Side-chain swaps in an antibody Fv against a Flavobacterium T9SS sorting-domain protein

A phenylalanine marks the site studied here, lying on a β-strand beside a tyrosine and a leucine, with lysines nearby. The target is a T9SS type A sorting domain-containing protein from Flavobacterium, possibly just one domain of it, and the binder is an antibody Fv. All structures and effects described come from a structure prediction model, and real binding may differ.

Target sequence: MSFDVQVAIALSPNPSNGELIKINSNLELDVIELYAVNGQLVQKIEQPTRVGEVYELKNLEKGFYLAKITTGAQSVIKKIIVQ

Starting Fv: VH: EVQLVQSGAEVKKPGSSVKVSCKASGYTVRKKFLHWVRQAPGQSLEWIGYIFSRLDETDYNQKFKNRATLTVDNPTNTAYMELSSLRSEDTAFYYCVNSSIKSSYWGQGTLVTVSS VL: DIQLTQSPSTLSASVGDRVTITCRASESLPEDRKKYLTWFQQKPGKAPKLLMYAADKLQSGVPSRFSGSGSGTEFTLTISSLQPDDFATYYCQQLYFMRLSFGQGTKVEVK

Predicted starting complex, target first:
């Protein structure tokens, strides 16, 4: 896990009510994958659309998620709470 | 049917390492969170960490993060827990656990004894 | 990490008694804890057995004399009429950010 990529990608709000989570980054993100606590892939967004420096995750059900965010040859894991 | 079968009991000297295996059947271990939990004889349950091999993601109880290493060998569907710099207080039953909100499958446990 | 404290640590009871075990979390979590609160039963020499999930839902095959309740930071497990098979140690567990926390356990033993 690269420290630089972790700092360059920020999610808010977290915790979230699940309606909208913003991923703030100057990086071009290639894939966003969301995994639930049972290991199930619940959402995969390839070539996500960016408006300014913001990518959006919408309509998540309550729970805990691991988000794998891939940019180039690097990936980071972010923990998400929806409550 | 989900089953987790662990390697046999081990006797180790202080300062050495132990590697406990956990072979899964009935599911693909890479695709689920796998936890490791230990219990010293007569004591409470203690969480060691998890591995979610699909993402190369591990997380550890702070107590163990400098000594425990969790891995998965995908071809054999087998998880491993390695604990280094063993001390007498590491004597315990070690369990692998496939756990979610609605289900919990435990290995049979592996007794690791650390003595001079 | 969230610490879970069970009370009592040991409980002496007779067959037929109503038994109540409490699990208290060290801090208020930002979400409903019922969803992530689990109870286990453990007998000597055996791995823990899932008893209840989501605080108040019985696992398949568990007798209806077991029930759970609670919210916020305090949860209870109740055995309405203790049976010989119920003498065991009980653990609460909580999942938070994929991490597990266990209570210290409550041993229910013969009076």
């Amino acid at each position: 896990m690269s420290f630089d990529v972790q700092v360059a990608i920020a999610l808010s709000p977290n915790p979230s009510n699940g309606e909208l989570i913003k991923i703030n980054s100057n990086l071009e993100l290639d894939v966003i994958e969301l995994y639930a606590v049972n290991g199930q892939l619940v959402q995969k967004i390839e070539q996500p659309t960016r408006v300014g420096e913001v990518y959006e995750l919408k309509n998540l059900e309550k729970g805990f998620y691991l988000a794998k965010i891939t940019t180039g040859a690097q990936s980071v894991i972010k923990k998400i709470i929806v409550q | 049917e989900v089953q987790l079968v662990q390697s046999g009991a081990e006797v180790k000297k202080p300062g050495s390492s132990v590697k406990v295996s956990c072979k899964a059947s009935g599911y693909t271990v890479r695709k689920k969170f796998l936890h490791w939990v230990r219990q010293a004889p007569g004591q409470s349950l203690e969480w060691i960490g998890y591995i979610f091999s699909r993402l190369d993601e591990t997380d550890y109880n702070q107590k163990f993060k400098n000594r425990a290493t969790l891995t998965v060998d995908n071809p054999t569907n087998t998880a491993y827990m390695e604990l280094s710099s063993l001390r007498s207080e590491d004597t315990a039953f070690y369990y692998c656990v496939n756990s979610s909100i609605k289900s919990s499958y435990w290995g049979q446990g592996t007794l690791v004894t650390v003595s001079s | 990490d969230i610490q879970l404290t069970q009370s009592p640590s040991t409980l002496s009871a007779s067959v037929g008694d109503r038994v109540t075990i409490t699990c208290r979390a060290s801090e208020s979590l930002p979400e409903d804890r019922k969803k992530y609160l689990t109870w286990f039963q453990q007998k000597p020499g055996k791995a823990p057995k899932l008893l209840m999930y989501a605080a108040d839902k019985l696992q398949s095959g568990v007798p209806s004399r077991f029930s759970g309740s609670g919210s916020g930071t305090e949860f209870t497990l109740t055995i309405s009429s203790l049976q010989p098979d119920d003498f065991a140690t009980y653990y609460c567990q909580q999942l938070y950010f994929m991490r597990l926390s266990f209570g210290q356990g409550t041993k229910v033993e013969v009076k």

Numbering is sequential along each chain and follows no antibody convention. In the starting model, the light chain meets that phenylalanine, target F64, and reaches target K79 and I81 through CDR-L3. The heavy chain's CDR-H2 covers target Y35, L66, K68 and I77 and forms a salt bridge with K79, while CDR-H1 and CDR-H3 meet the target loop spanning V37 to G39. Each mutant is compared with the parent sequence, meaning the best design up to that point.

Heavy-chain E57L, in CDR-H2, leaves predicted binding essentially unchanged. The glutamate lies against target I77, whereas the leucine only grazes target L66. Removing the charge beside these aliphatic residues does not seem to be enough, perhaps because the leucine makes so little contact. The parent sequence stays as it is.

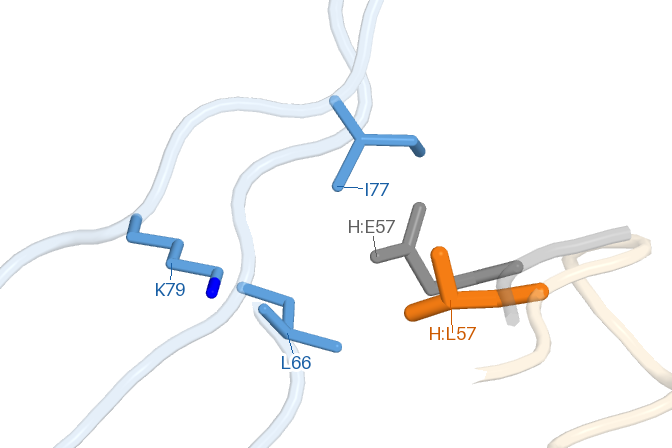
Heavy-chain E57L near target L66, I77 and K79, with the old side chain in gray, the new one in orange and target residues in blue. Only one of the repeated predictions is pictured each time, with dashes for its possible hydrogen bonds; the text goes by what most predictions agree on, which may be fewer bonds.

With heavy-chain E57Y, predicted binding is improved. The tyrosine keeps the contact with target I77 and extends to target L66. Its broad ring probably covers this nonpolar pair in a way that neither glutamate nor leucine does. This mutant becomes the parent sequence.

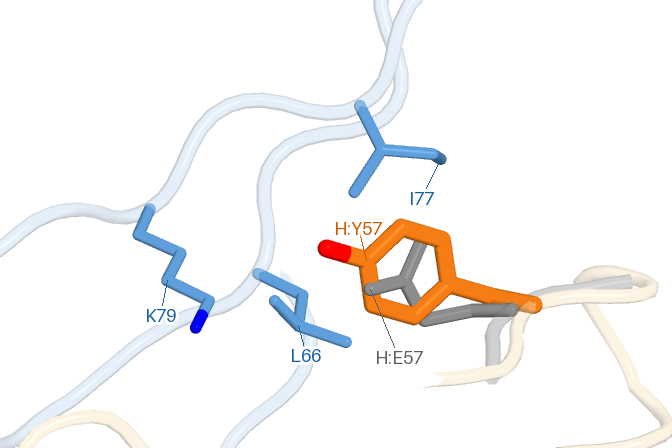
Heavy-chain E57Y beside target L66, I77 and K79.

The heavy-chain F33L swap in CDR-H1 reduces predicted binding. The phenylalanine rests on target V37, G39 and L66, but the leucine only brushes the V37 to G39 loop and no longer reaches L66. Glycine leaves the loop backbone open to a flat ring, and a smaller, branched side chain appears to fill that space poorly. F33 is retained.

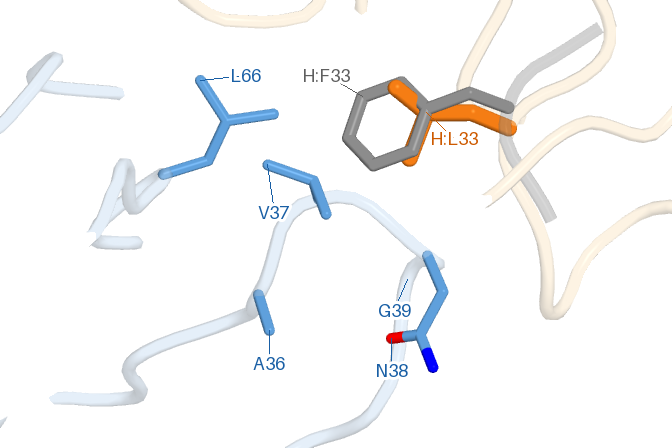
Heavy-chain F33L with target A36, V37, N38, G39 and L66.

Next door, heavy-chain K32R has no appreciable effect on predicted binding. Lysine and arginine each donate a hydrogen bond to the backbone of target N38. Either long, basic side chain seems able to serve this purpose, and the parent sequence keeps its lysine.

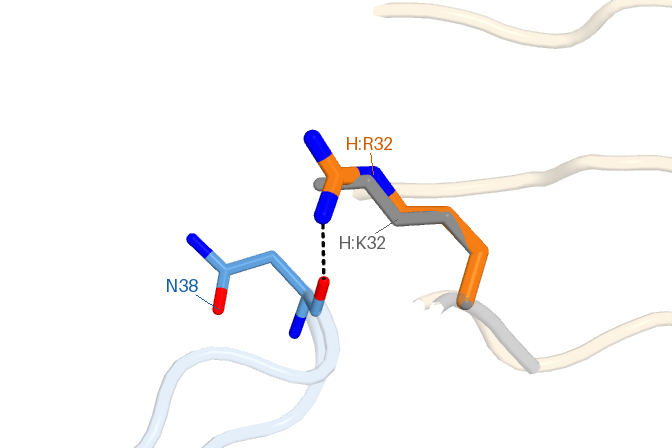
Heavy-chain K32R next to target N38.

Predicted binding is about the same after light-chain R33K, in CDR-L1. The arginine lies against target F64, while the lysine finds no consistent partner. Light-chain F97 also loses its contact with target K79, and light-chain M98 its contact with target Y65. These losses carry no evident cost, which the contacts alone do not explain. The swap is not adopted.

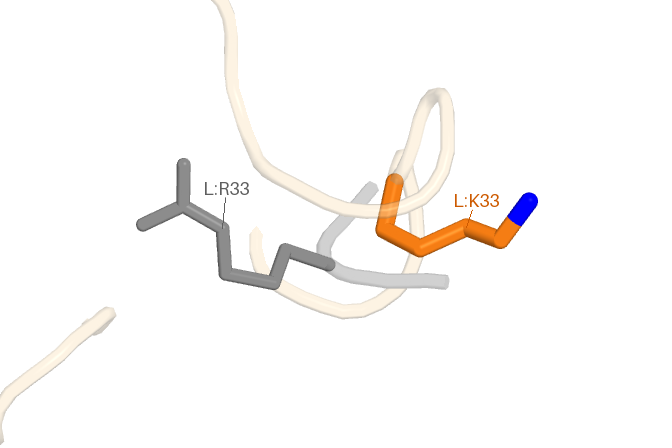
Light-chain R33K, with the old binder laid onto the new pose and no target residue close enough to be drawn.

In the heavy-chain L55F mutant, predicted binding is reduced. The leucine, in CDR-H2, sits among target Y35, L66, K68 and I77. The phenylalanine keeps Y35, K68 and I77 but loses L66, and a new contact between heavy-chain S100 and target N38 does not compensate. A rigid ring may be too large to settle into this spot, so the parent sequence keeps L55.

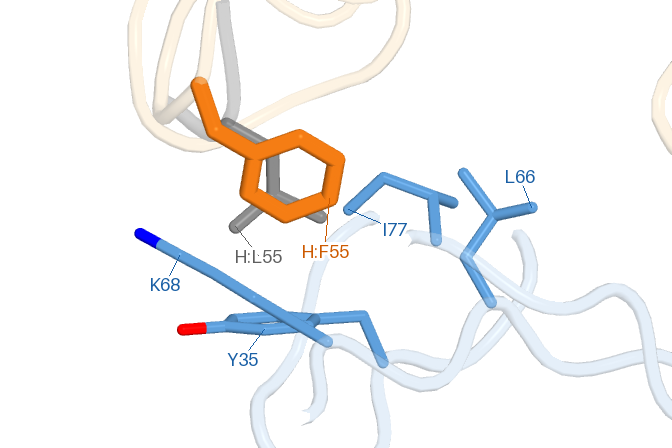
Heavy-chain L55F among target Y35, L66, K68 and I77.

Light-chain F97A, in CDR-L3, improves predicted binding. The phenylalanine lies on target K79 and I81, whereas the alanine touches target F64. Its neighbours rearrange: light-chain Y96 leaves F64 for target I81 and a hydrogen bond to target Q83, and light-chain R33 and Y36 also lose F64. Heavy-chain F52 gains target L66. One reading is that removing the ring lets the loop seat itself better, although no single contact accounts for the gain. A97 joins heavy-chain Y57 in the parent sequence.

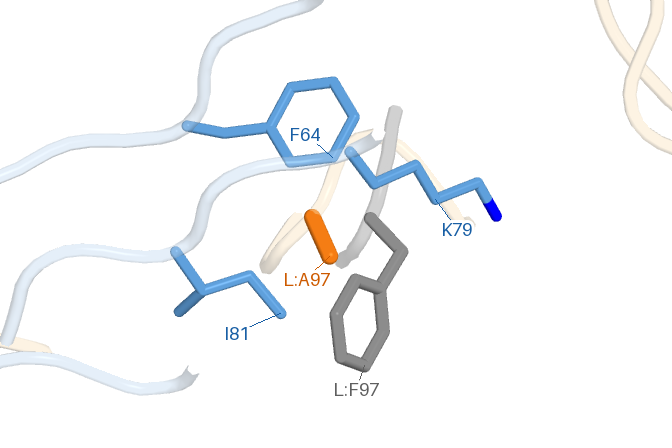
Light-chain F97A with target F64, K79 and I81.

Placing an acid in CDR-H2 with heavy-chain L55D reduces predicted binding. Like the phenylalanine, the aspartate keeps target Y35, K68 and I77 but misses L66. It forms no salt bridge with K68, and holding a charge against a largely nonpolar patch is probably costly. Light-chain R33, Y36 and L95 take over target F64 from light-chain A97, and the hydrogen bond from light-chain Y96 to target Q83 disappears. The swap is discarded.

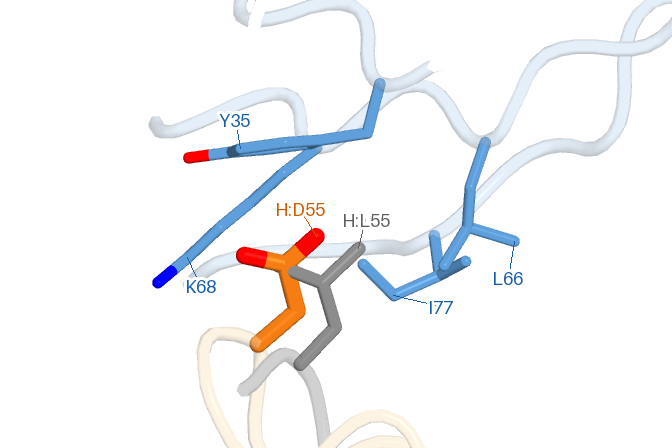
Heavy-chain L55D among target Y35, L66, K68 and I77.

For heavy-chain Y57I, predicted binding is reduced. In the current parent sequence the tyrosine spans target L66, I77 and K79, while the isoleucine reaches only I77. The light chain again shifts its contacts around target F64 and loses the hydrogen bond to target Q83. Together with the earlier leucine, this suggests that position 57 needs the reach of a ring as well as nonpolar character. Y57 stays.

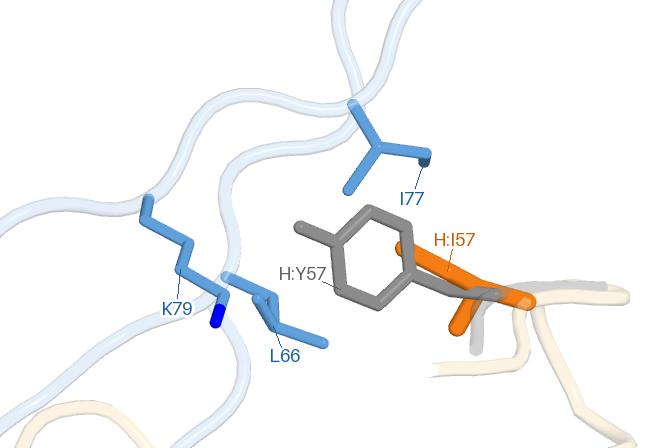
Heavy-chain Y57I beside target L66, I77 and K79.

Heavy-chain Y57R sharply reduces predicted binding. The arginine gives up the tyrosine's contacts with target L66 and I77 and brings a positive charge close to target K79. The binder shifts on the target, losing the contacts of heavy-chain F52 with L66, light-chain Y96 with Q83 and light-chain A97 with F64. Charge repulsion probably compounds the loss of the ring, and the mutant is dropped.

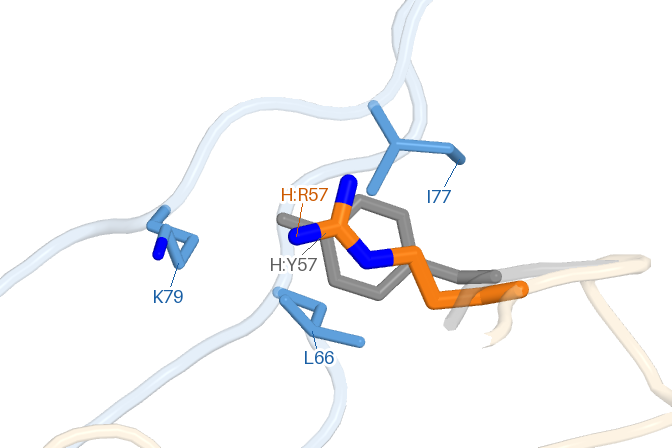
Heavy-chain Y57R near target L66, I77 and K79.

Predicted binding is reduced by heavy-chain D59T, also in CDR-H2. The aspartate forms a salt bridge with target K79, which the neutral threonine scarcely reaches. Heavy-chain F52 loses target L66, and the light-chain contacts with target F64 are redistributed. The missing charge pair is the likeliest cause, and D59 is kept.

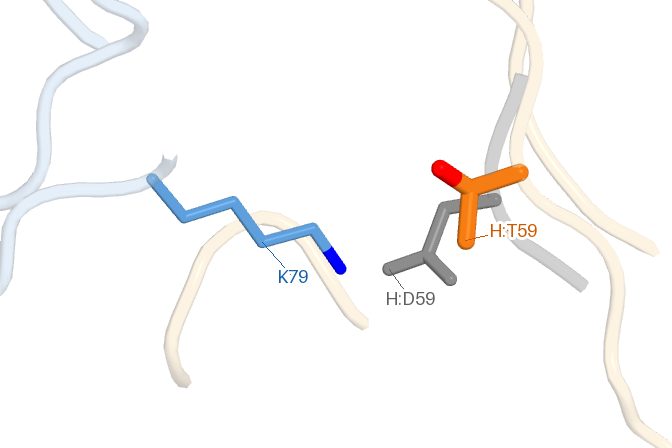
Heavy-chain D59T facing target K79.

The heavy-chain F52S mutant shows greatly reduced predicted binding. The CDR-H2 phenylalanine covers target Y35, G39 and L66, but the serine makes no lasting contact. The hydrogen bonds to target N38 and Q83 are lost too, as is the contact of heavy-chain Y57 with target K79. Added light-chain contacts with target V37 and F64 do not offset this. The ring appears to brace the surrounding interface, and it remains in the parent sequence.

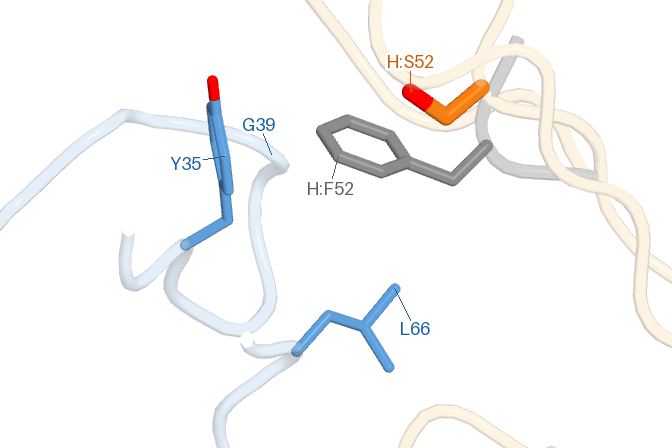
Heavy-chain F52S with target Y35, G39 and L66.

With heavy-chain L55I, predicted binding is improved. Isoleucine meets target Y35, L66, K68 and I77, just as leucine does, and the only other change is that heavy-chain F52 loses target L66. The contacts therefore do not explain the gain, though a subtle difference in fit is possible. I55 is carried into the parent sequence.

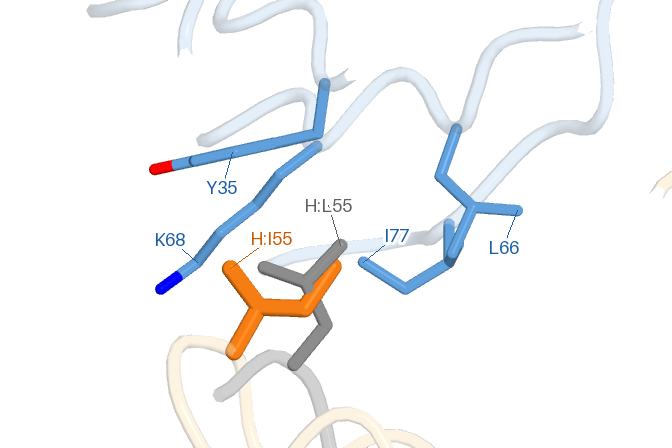
Heavy-chain L55I among target Y35, L66, K68 and I77.

Light-chain A97W reduces predicted binding. The alanine now only skims target F64 and K79, whereas the tryptophan spreads over target N14, K79, I80 and I81. Light-chain R33 also gains a hydrogen bond to target Q83, and light-chain L95 a contact with target V37. More contact is thus no guarantee of a better design. Since alanine outperforms both phenylalanine and tryptophan, bulk here may hinder the seating of CDR-L3. A97 is retained.

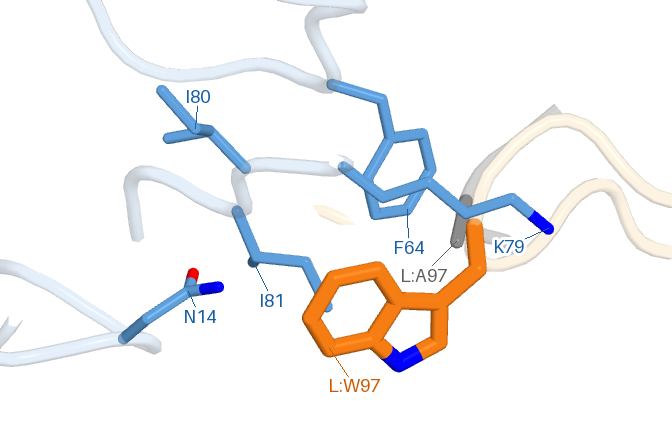
Light-chain A97W with target N14, F64, K79, I80 and I81.

At the adjacent CDR-L3 position, light-chain M98F gives improved predicted binding. Both side chains lie against target V37, F64, Y65 and L66, but a rigid ring may fill this hydrophobic patch better than a flexible methionine. Light-chain A97 also gains a backbone hydrogen bond to target K79 and a contact with target I81, consistent with a closer approach of the loop. The parent sequence now includes F98.

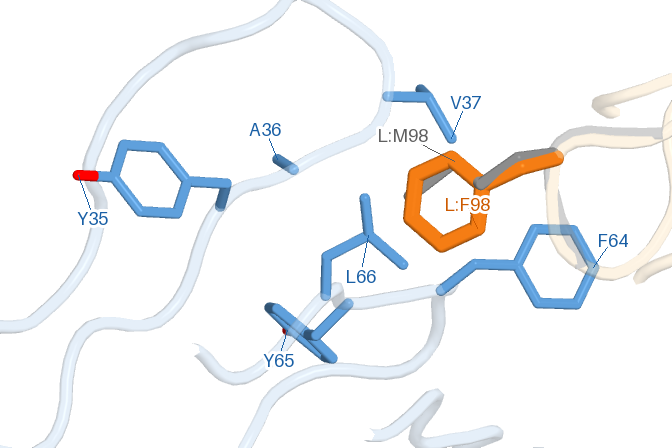
Light-chain M98F against target Y35, A36, V37, F64, Y65 and L66.

Reversing an earlier swap with heavy-chain I55L leaves predicted binding effectively unchanged. Contacts with target Y35, L66, K68 and I77 are the same for both residues. The earlier advantage of isoleucine does not reappear alongside light-chain F98, so it may be marginal or dependent on context. The parent sequence keeps I55.

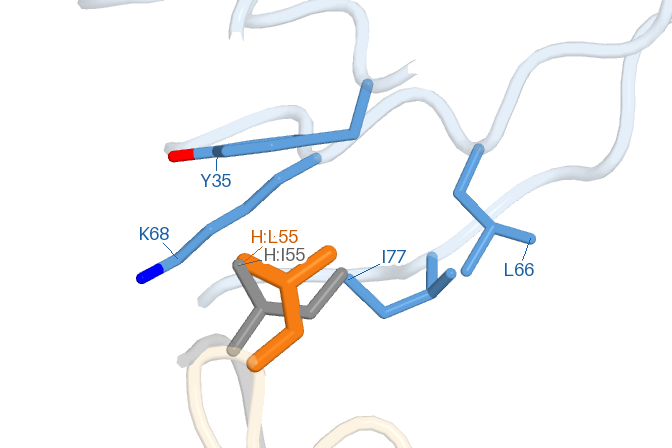
Heavy-chain I55L among target Y35, L66, K68 and I77.

Predicted binding is strongly reduced in the heavy-chain F52R mutant. The phenylalanine rests on target Y35 and G39, while the arginine holds no stable contact and the binder moves to a different pose. Both a small polar residue and a long charged one fare badly here, suggesting that the flat, nonpolar face of the ring is what matters. F52 stays.

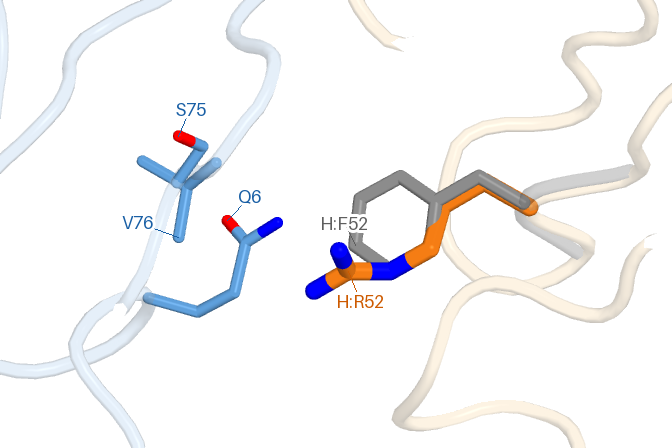
Heavy-chain F52R, with the old binder laid onto the new pose and target Q6, S75 and V76 drawn.

Light-chain F98L leads to reduced predicted binding. The leucine keeps target V37 and F64 but falls short of target Y65 and L66, which both phenylalanine and methionine reach. Light-chain Y36, L95 and Y96 lose F64 as well. Light-chain A97 picks up F64, and light-chain R33 and Y96 gain hydrogen bonds to target Q83, but these apparently cannot replace full coverage of the patch. F98 is kept.

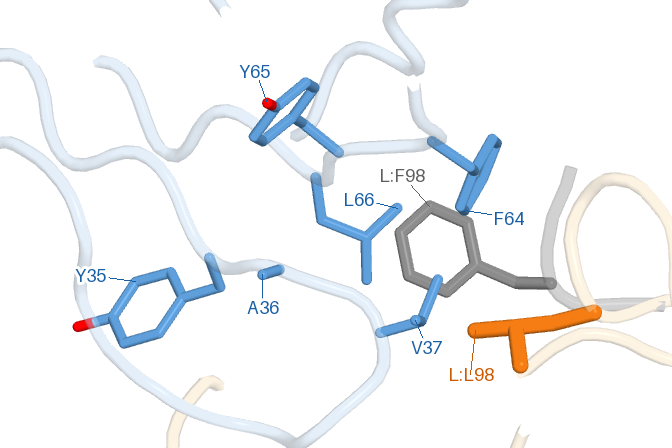
Light-chain F98L against target Y35, A36, V37, F64, Y65 and L66.

The best design overall combines heavy-chain L55I/E57Y with light-chain F97A/M98F. Its predicted binding is greatly improved over the starting Fv, and its interface is modelled with confidence.

Final Fv: VH: EVQLVQSGAEVKKPGSSVKVSCKASGYTVRKKFLHWVRQAPGQSLEWIGYIFSRIDYTDYNQKFKNRATLTVDNPTNTAYMELSSLRSEDTAFYYCVNSSIKSSYWGQGTLVTVSS VL: DIQLTQSPSTLSASVGDRVTITCRASESLPEDRKKYLTWFQQKPGKAPKLLMYAADKLQSGVPSRFSGSGSGTEFTLTISSLQPDDFATYYCQQLYAFRLSFGQGTKVEVK

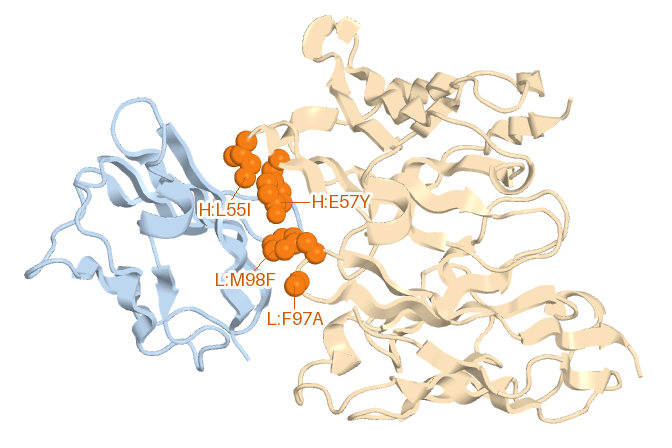
The whole final complex, with the target in pale blue, the binder in pale orange and side chains that differ from the start as orange spheres.

For this target, the predictions favor broad coverage of the nonpolar surface around L66. Aromatic rings suit heavy-chain 33 and 52, which lie over target G39 and reach V37 and Y35 respectively. They also suit heavy-chain 57, across target L66 and I77, and light-chain 98, on target V37, F64, Y65 and L66. Heavy-chain 55 is best served by isoleucine or leucine, both of which maintain contact with L66. Light-chain 97 does best with a small residue, whose backbone can then hydrogen-bond to target K79. Among polar contacts, the predictions favor an aspartate at heavy-chain 59 to pair with K79, and accept lysine or arginine at heavy-chain 32 for the backbone of target N38.

The predictions disfavor trading the interface rings for aliphatic or polar side chains, placing a ring or an acid at heavy-chain 55, and adding bulk at light-chain 97. The largest predicted losses come from serine or arginine at heavy-chain 52 and from arginine at heavy-chain 57, beside target K79.